Side-chain swaps in a nanobody against YtxJ

The target is the bacillithiol system redox-active protein YtxJ from Bacteroidota, possibly a single domain of it. The binder is a 121-residue nanobody. All structures and binding outcomes here are computed, and none is measured.

Target sequence: MKDWTSLNQISQIDDIKAVQGYSLIFKHSTRCSISMMAKRTFERYWDVIPDRVSLYFLDLINHRDISAYIAETFHVHHESPQILLIKDGECILDASHGDISADEVAEVINA

Starting nanobody: QVQLQESGGGLVQAGGSLRLSCTYSGQTSSIVAMGWFRQAPGKERETVATIFLRNGVTQYADAVKGRFTISRDNAKDTVYLEMNSLKPEDTAVYYCASRPGDSDDDDDLNWGQGTQVTVSS

Folding the sequences together gives this model.
Amino acid sequence: MKDWTSLNQISQIDDIKAVQGYSLIFKHSTRCSISMMAKRTFERYWDVIPDRVSLYFLDLINHRDISAYIAETFHVHHESPQILLIKDGECILDASHGDISADEVAEVINA
Amino acid sequence: QVQLQESGGGLVQAGGSLRLSCTYSGQTSSIVAMGWFRQAPGKERETVATIFLRNGVTQYADAVKGRFTISRDNAKDTVYLEMNSLKPEDTAVYYCASRPGDSDDDDDLNWGQGTQVTVSS
């Protein structure tokens, strides 16, 4: 069963940058019903994502500093909700709002 | 400022259908998503369906999936909620809301005045 690892410290981003392999970061607001529905919809279909992908979520309302650091580290402009797929320390897919798709994440990994 | 006007509510028997409309106007270029929400007496407001305006992607609450359809008509600046197979538990005031692109909070949404839907058994 897939589960999220919460991002609550800056050092976790440095760890993700250093890892060989795949990490997925989901940034969302816990005070925005539309963002929460997008996260729930992503979770509904996320079984297609290989288990080797590490899954992280960021509660951006409470961690704006981490959100800014993600944007700086991976060179992806902040949006909400947003996913970043990181491979070997580099962002290889970012998607926001209605572009967020578990199927697309799986397709990029399997390409 | 975005202005929203809902219409199409009413009284319908269980199993029936209704179509709600939400016309939006004003500073509409900032809108990234539209949503339908509902609030029954004594309950918290809940999200029913959303549509992202750029690519038309829709999302639904589990309770309405397969029965309700959100859609839009860009020429009329209108979003619709087609409600089929209505149940008494769908009785609520239905609200349209627009989300600006820089919003992280439901307090930042623009809300309509609401339209009553009543489903009799």

Numbering runs sequentially along each chain, without an antibody scheme. The site on the target combines helical residues (S33, I34, M37, A38, T41, R44, Y45, L60, I61, R64) with loop residues (S29, R31, C32, H97, G98, D99). At the start, the binder's acidic CDR3 faces target R31 and R64, its CDR2 covers target H97 to D99, and its framework lies along target S33 to Y45.

Design 1. Predicted binding verdict, F52S in the binder: worsened. In CDR2, F52 rests against target I34, H97 and G98, and with serine there is no reliable docked arrangement. The small polar side chain probably cannot cover the surface that the ring does. F52 stays.

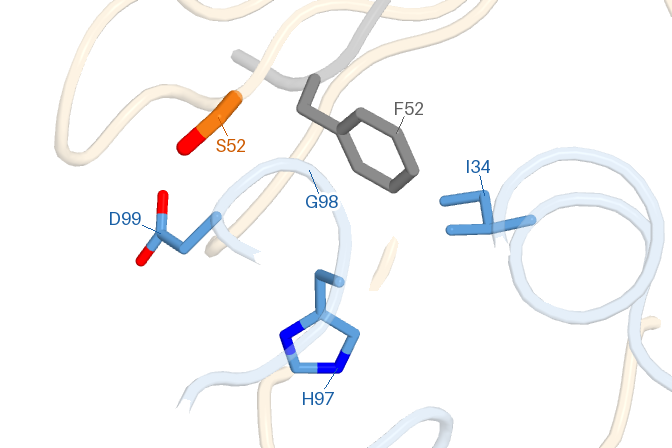
F52S beside target I34, H97, G98 and D99, with the old side chain in gray, the new one in orange and target residues in blue. In every panel, a dashed line is a polar contact in that particular model; only those that persist from model to model count as bonds in the text.

Design 2. D102F, compared with the working design, produces tighter predicted binding. Neither residue at this CDR3 position holds a lasting contact with the target, so contacts do not explain the gain. D102F joins the working design.

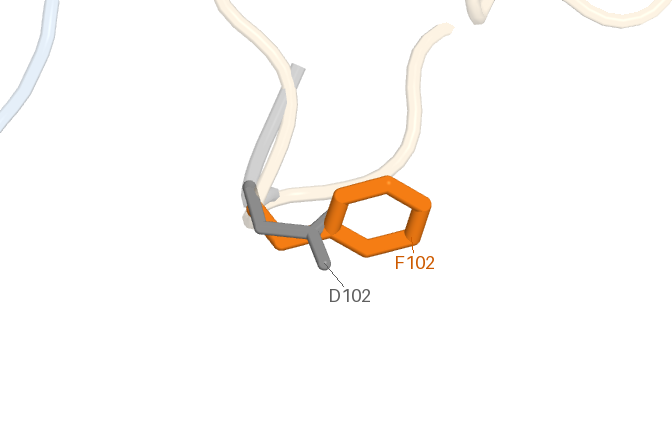
D102F, with no target residue near enough to draw.

Design 3. D106E likely disfavors complex formation, and strongly. In CDR3, D106 lies against target C32 and S33, makes a backbone-to-backbone hydrogen bond with R31, and hydrogen bonds to both the backbone and side chain of S33. The glutamate variant finds no dependable pose despite keeping the charge, which suggests that one extra methylene spoils the fit. D106 stays.

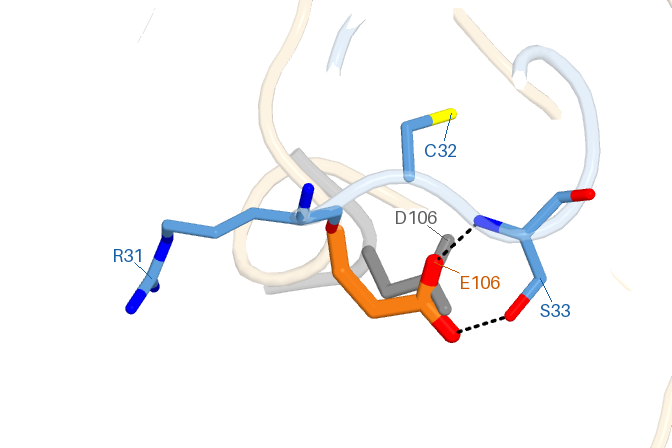
D106E beside target R31, C32 and S33.

Design 4. The N55H/R99L/D106F variant is predicted to bind the target far worse. Beforehand, N55 in CDR2 hydrogen bonds to target D99 and the G98 backbone, while R99 in CDR3 touches target C32 and I34 and bonds to the S80 backbone. With these residues and D106 replaced, the binder cannot be placed with confidence. Lost hydrogen bonds are a plausible cause, but no swap is isolated and none is kept.

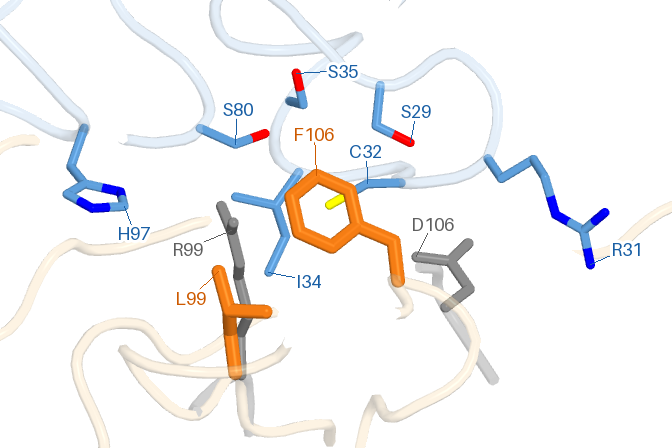
D106F and R99L, laid onto the earlier design's pose, near target R31, C32, I34 and S80.

Design 5. Checked T50Y/F52P/V57T in silico; it looks like a large downgrade. In the working design's CDR2, T50 meets target M37, V57 meets target G98, and F52 covers target I34, H97 and G98. The variant has no trustworthy pose and is dropped. Proline removes the aromatic ring and restricts the backbone, and tyrosine may crowd the target helix, but the effects cannot be separated.

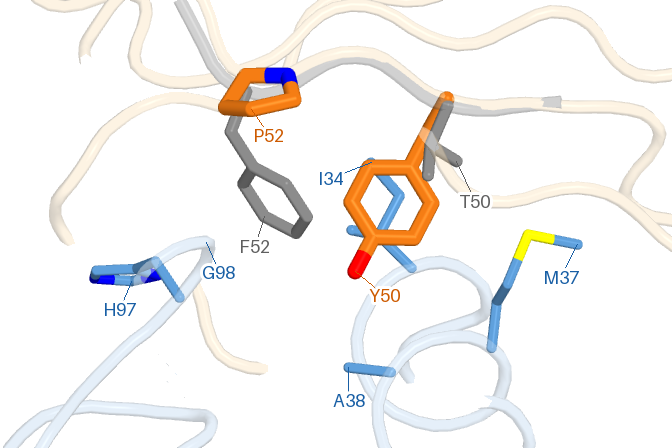
T50Y and F52P, laid onto the earlier design's pose, near target I34, M37, A38, H97 and G98.

Design 6. Note: D106T is expected to weaken the complex greatly. The hydrogen bonds to target R31 and S33 give way to an uncertain pose. Threonine can hydrogen bond, but it is neutral and branched, and probably cannot stand in for a carboxylate. The swap is discarded.

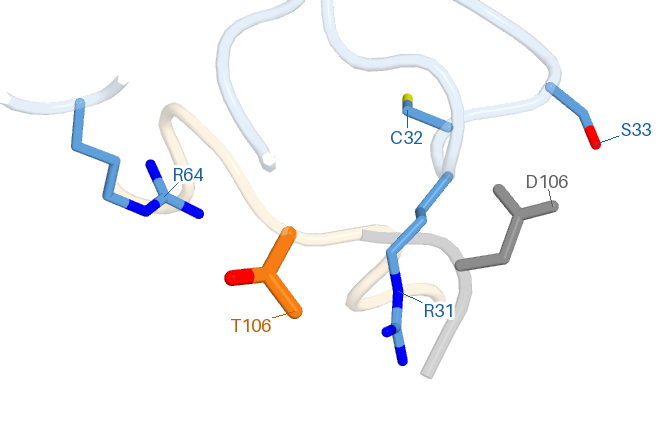
D106T, overlaid on the earlier design's pose, with target R31, C32, S33 and R64.

Design 7. Computed binding verdict, D106S: much worsened. No clear binding mode replaces the hold on target R31 to S33. Serine is small, so crowding is an unlikely cause, and the missing carboxylate is the better guess. D106 is retained.

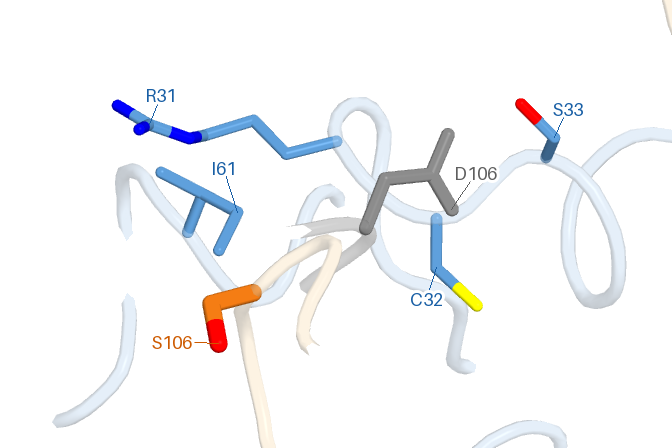
D106S, overlaid on the earlier design's pose, with target R31, C32, S33 and I61.

Design 8. D106M, set against the working design, produces far looser modelled binding. Methionine is long and nonpolar, a poor substitute in aspartate's hydrogen bonds to target S33, and the variant does not dock convincingly. Hydrophobic bulk apparently cannot make up for them, and the swap is dropped.

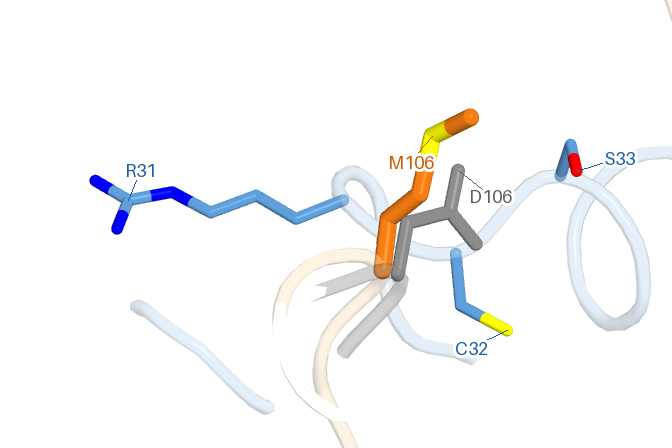
D106M beside target R31, C32 and S33.

Design 9. F52Y likely favors complex formation, by the prediction. Tyrosine sits against the same target residues as phenylalanine: I34, H97 and G98. Together with the serine result, this suggests that the patch suits an aromatic ring. No new hydrogen bond appears for the hydroxyl, so the gain itself is unexplained. The working design now carries F52Y/D102F.

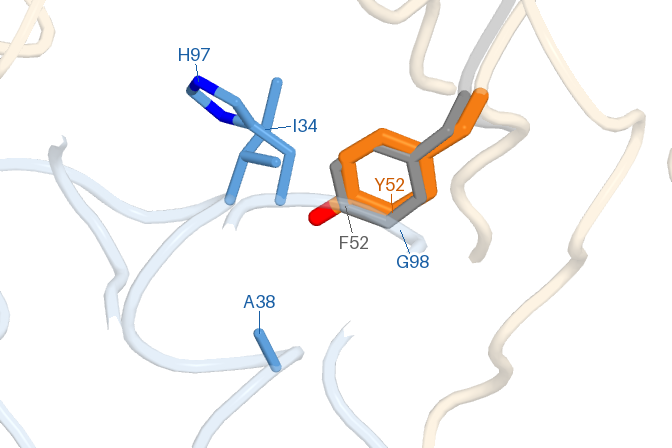
F52Y beside target I34, A38, H97 and G98.

Design 10. The Q59L/D104Y/L109I variant is computed to bind the target far worse. Before the swaps, Q59 in CDR2 leans on target M37 and T41. In CDR3, D104 forms a salt bridge with target R64 and bonds through its backbone to target S29, while L109 grazes target I34. The variant has no reliable pose and is set aside. Losing the charge opposite R64 may matter, though either other swap could contribute.

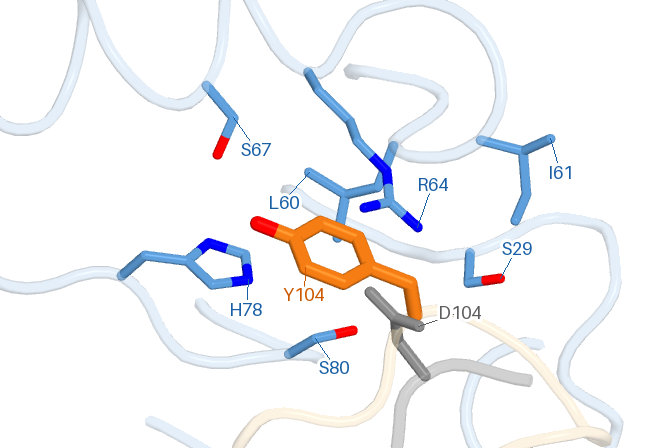
D104Y among target residues including S29, L60, I61 and R64.

Design 11. Checked D107W in silico; it looks like a downgrade. This CDR3 aspartate pairs with target R31 in the starting complex but has no persistent contact in the working design, and tryptophan gains none. Elsewhere, binder A33 loses its contact with target I34, so the bulky ring may act indirectly. D107 stays.

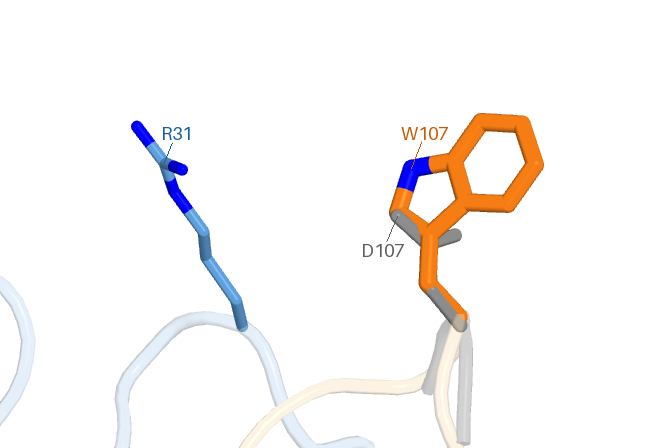
D107W with target R31.

Design 12. Note: A33F is expected to weaken the complex. In CDR1, A33 touches target I34, and phenylalanine reaches H97 as well. New hydrogen bonds link binder T47 to target S33 and binder Q59 to the target A38 backbone. However, binder F37 leaves target S33, and the binder Y60 backbone loses its bond to target R44. The larger residue seems to shift how the framework sits, at a net cost. A33 stays.

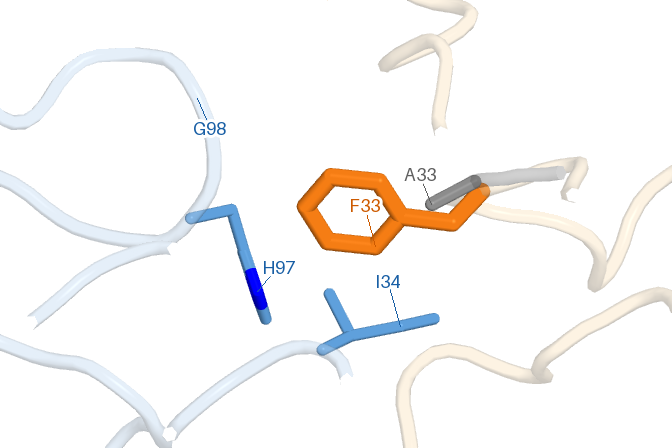
A33F beside target I34, H97 and G98.

Design 13. Predicted binding verdict, S103M: worsened. Neither serine nor methionine at this CDR3 position engages the target consistently, so the contacts offer no reason. S103 stays.

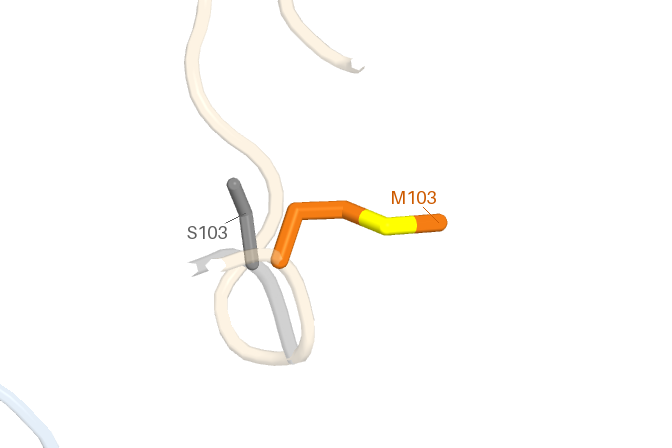
S103M, with no target residue within drawing range.

Design 14. G101D/D104E/D105G, compared with the working design, produces looser predicted binding. All three swaps are in CDR3, where position 101 makes no stable target contact before or after. E104 keeps the links to target S29 and R64 and adds I61, and binder L109 settles against target I34. Where D105 rests on target R31, glycine only brushes S29, R31 and C32. Reduced packing there or altered loop flexibility may outweigh the gains. None of the swaps is kept.

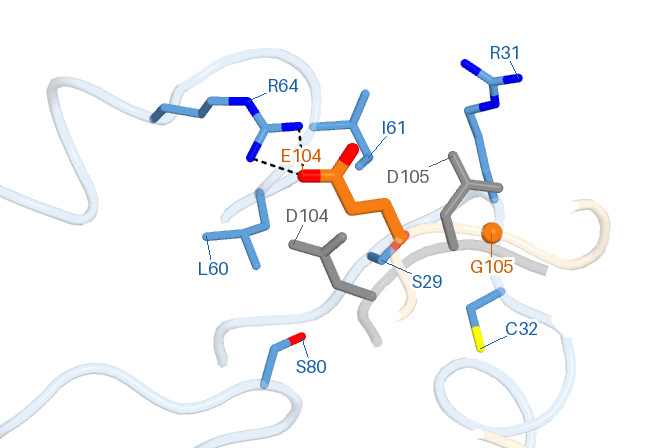
D104E and D105G near target S29, R31, C32, I61 and R64.

Design 15. R99E/G101P/D104E likely favors complex formation, by a large computed margin. Binder E99 keeps arginine's contact with target I34 but loses C32 and S80, and P101, like glycine, has no regular target partner. E104 again adds target I61 while holding S29 and R64. Binder V32 now meets target H97, and binder L109 meets target I34. Extra negative charge may suit this arginine-bearing site, and proline may stiffen CDR3. D104E makes the same contacts in design 14, which loses ground, so it cannot be credited alone. All three swaps enter the working design.

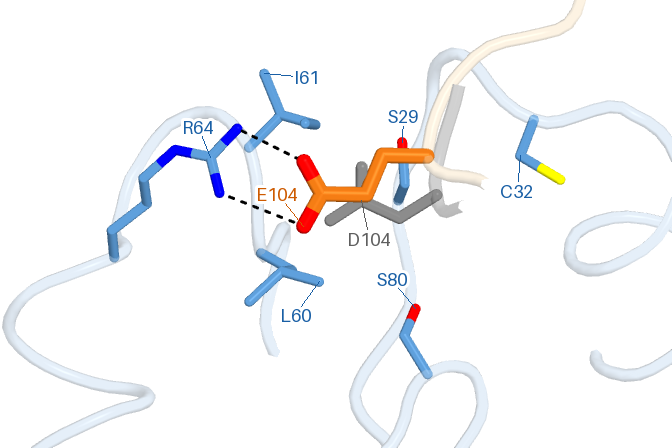
D104E near target S29, C32, L60, I61, R64 and S80.

Design 16. The E99R/D105E/D106L variant is predicted to bind the target far worse. In the working design, E99 touches target I34, D105 touches target R31, and D106 bonds to target R31 and S33. The variant has no credible pose and is dropped. Leucine's side chain cannot hydrogen bond, which fits the earlier losses at 106, but the other swaps may share the blame.

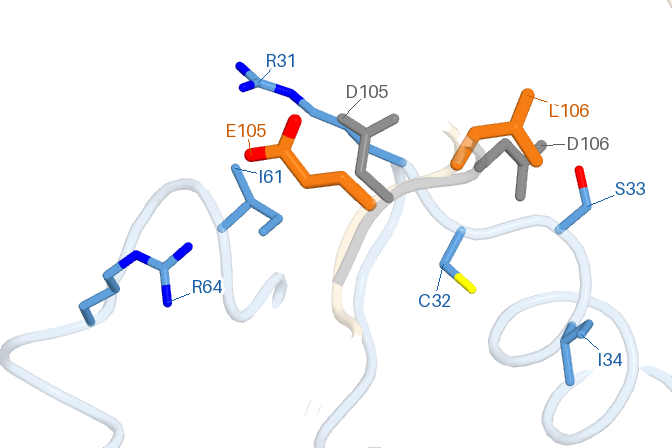
D106L and D105E near target R31, C32, S33, I34 and R64.

Design 17. Checked R54N/N55M/D106N in silico; it looks like a large downgrade. In CDR2, N54 loses arginine's salt bridge with target D99, and M55 only skims D99 where asparagine bonds to it and to the G98 backbone. N106, close to aspartate in shape, preserves the contacts with target R31 and S33. The visible damage is therefore in CDR2, although losing the charge at 106 may also cost something. The swaps are not kept.

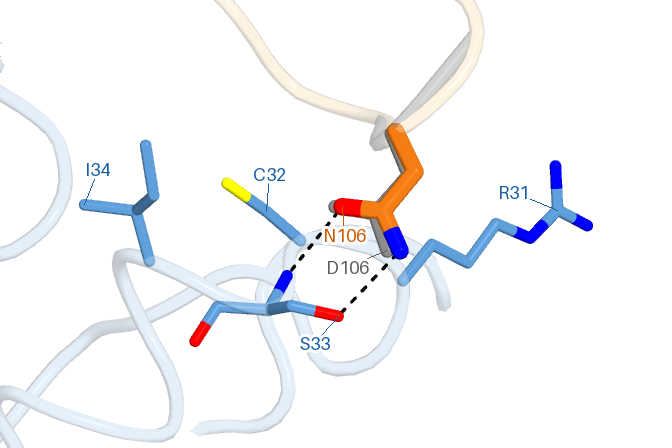
D106N beside target R31, C32, S33 and I34.

The best design overall is design 15, which carries F52Y/R99E/G101P/D102F/D104E. It has a confidently modelled interface and is predicted to bind far better than the start.

Final nanobody: QVQLQESGGGLVQAGGSLRLSCTYSGQTSSIVAMGWFRQAPGKERETVATIYLRNGVTQYADAVKGRFTISRDNAKDTVYLEMNSLKPEDTAVYYCASEPPFSEDDDDLNWGQGTQVTVSS

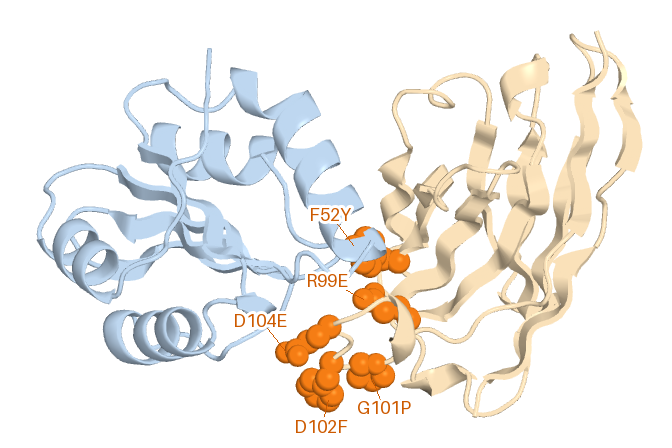
The whole final complex, with the target in pale blue, the binder in pale orange and side chains that differ from the start as orange spheres.

Against this target, the predictions most clearly favor aspartate at binder 106, a short carboxylate that hydrogen bonds to target S33. They also favor an aromatic ring at 52 over target H97 and G98, with tyrosine ahead of phenylalanine. On evidence from combined swaps only, they favor an acid at 104 facing target R64, the R54 and N55 pair facing target D99, D105 against target R31, and E99, P101 and E104 as a set. F102 helps for no visible reason. Binder A33, F37, T50 and L109 pack around target I34, while binder T47, Q59 and D62 extend the interface along target M37, T41 and R44.

The predictions argue against longer, hydrophobic or hydroxyl side chains at binder 106, removing the aromatic ring at 52, and stripping away the polar partners of target D99. They also disfavor the bulkier residues tried at binder 33, 103 and 107, even where new contacts appear.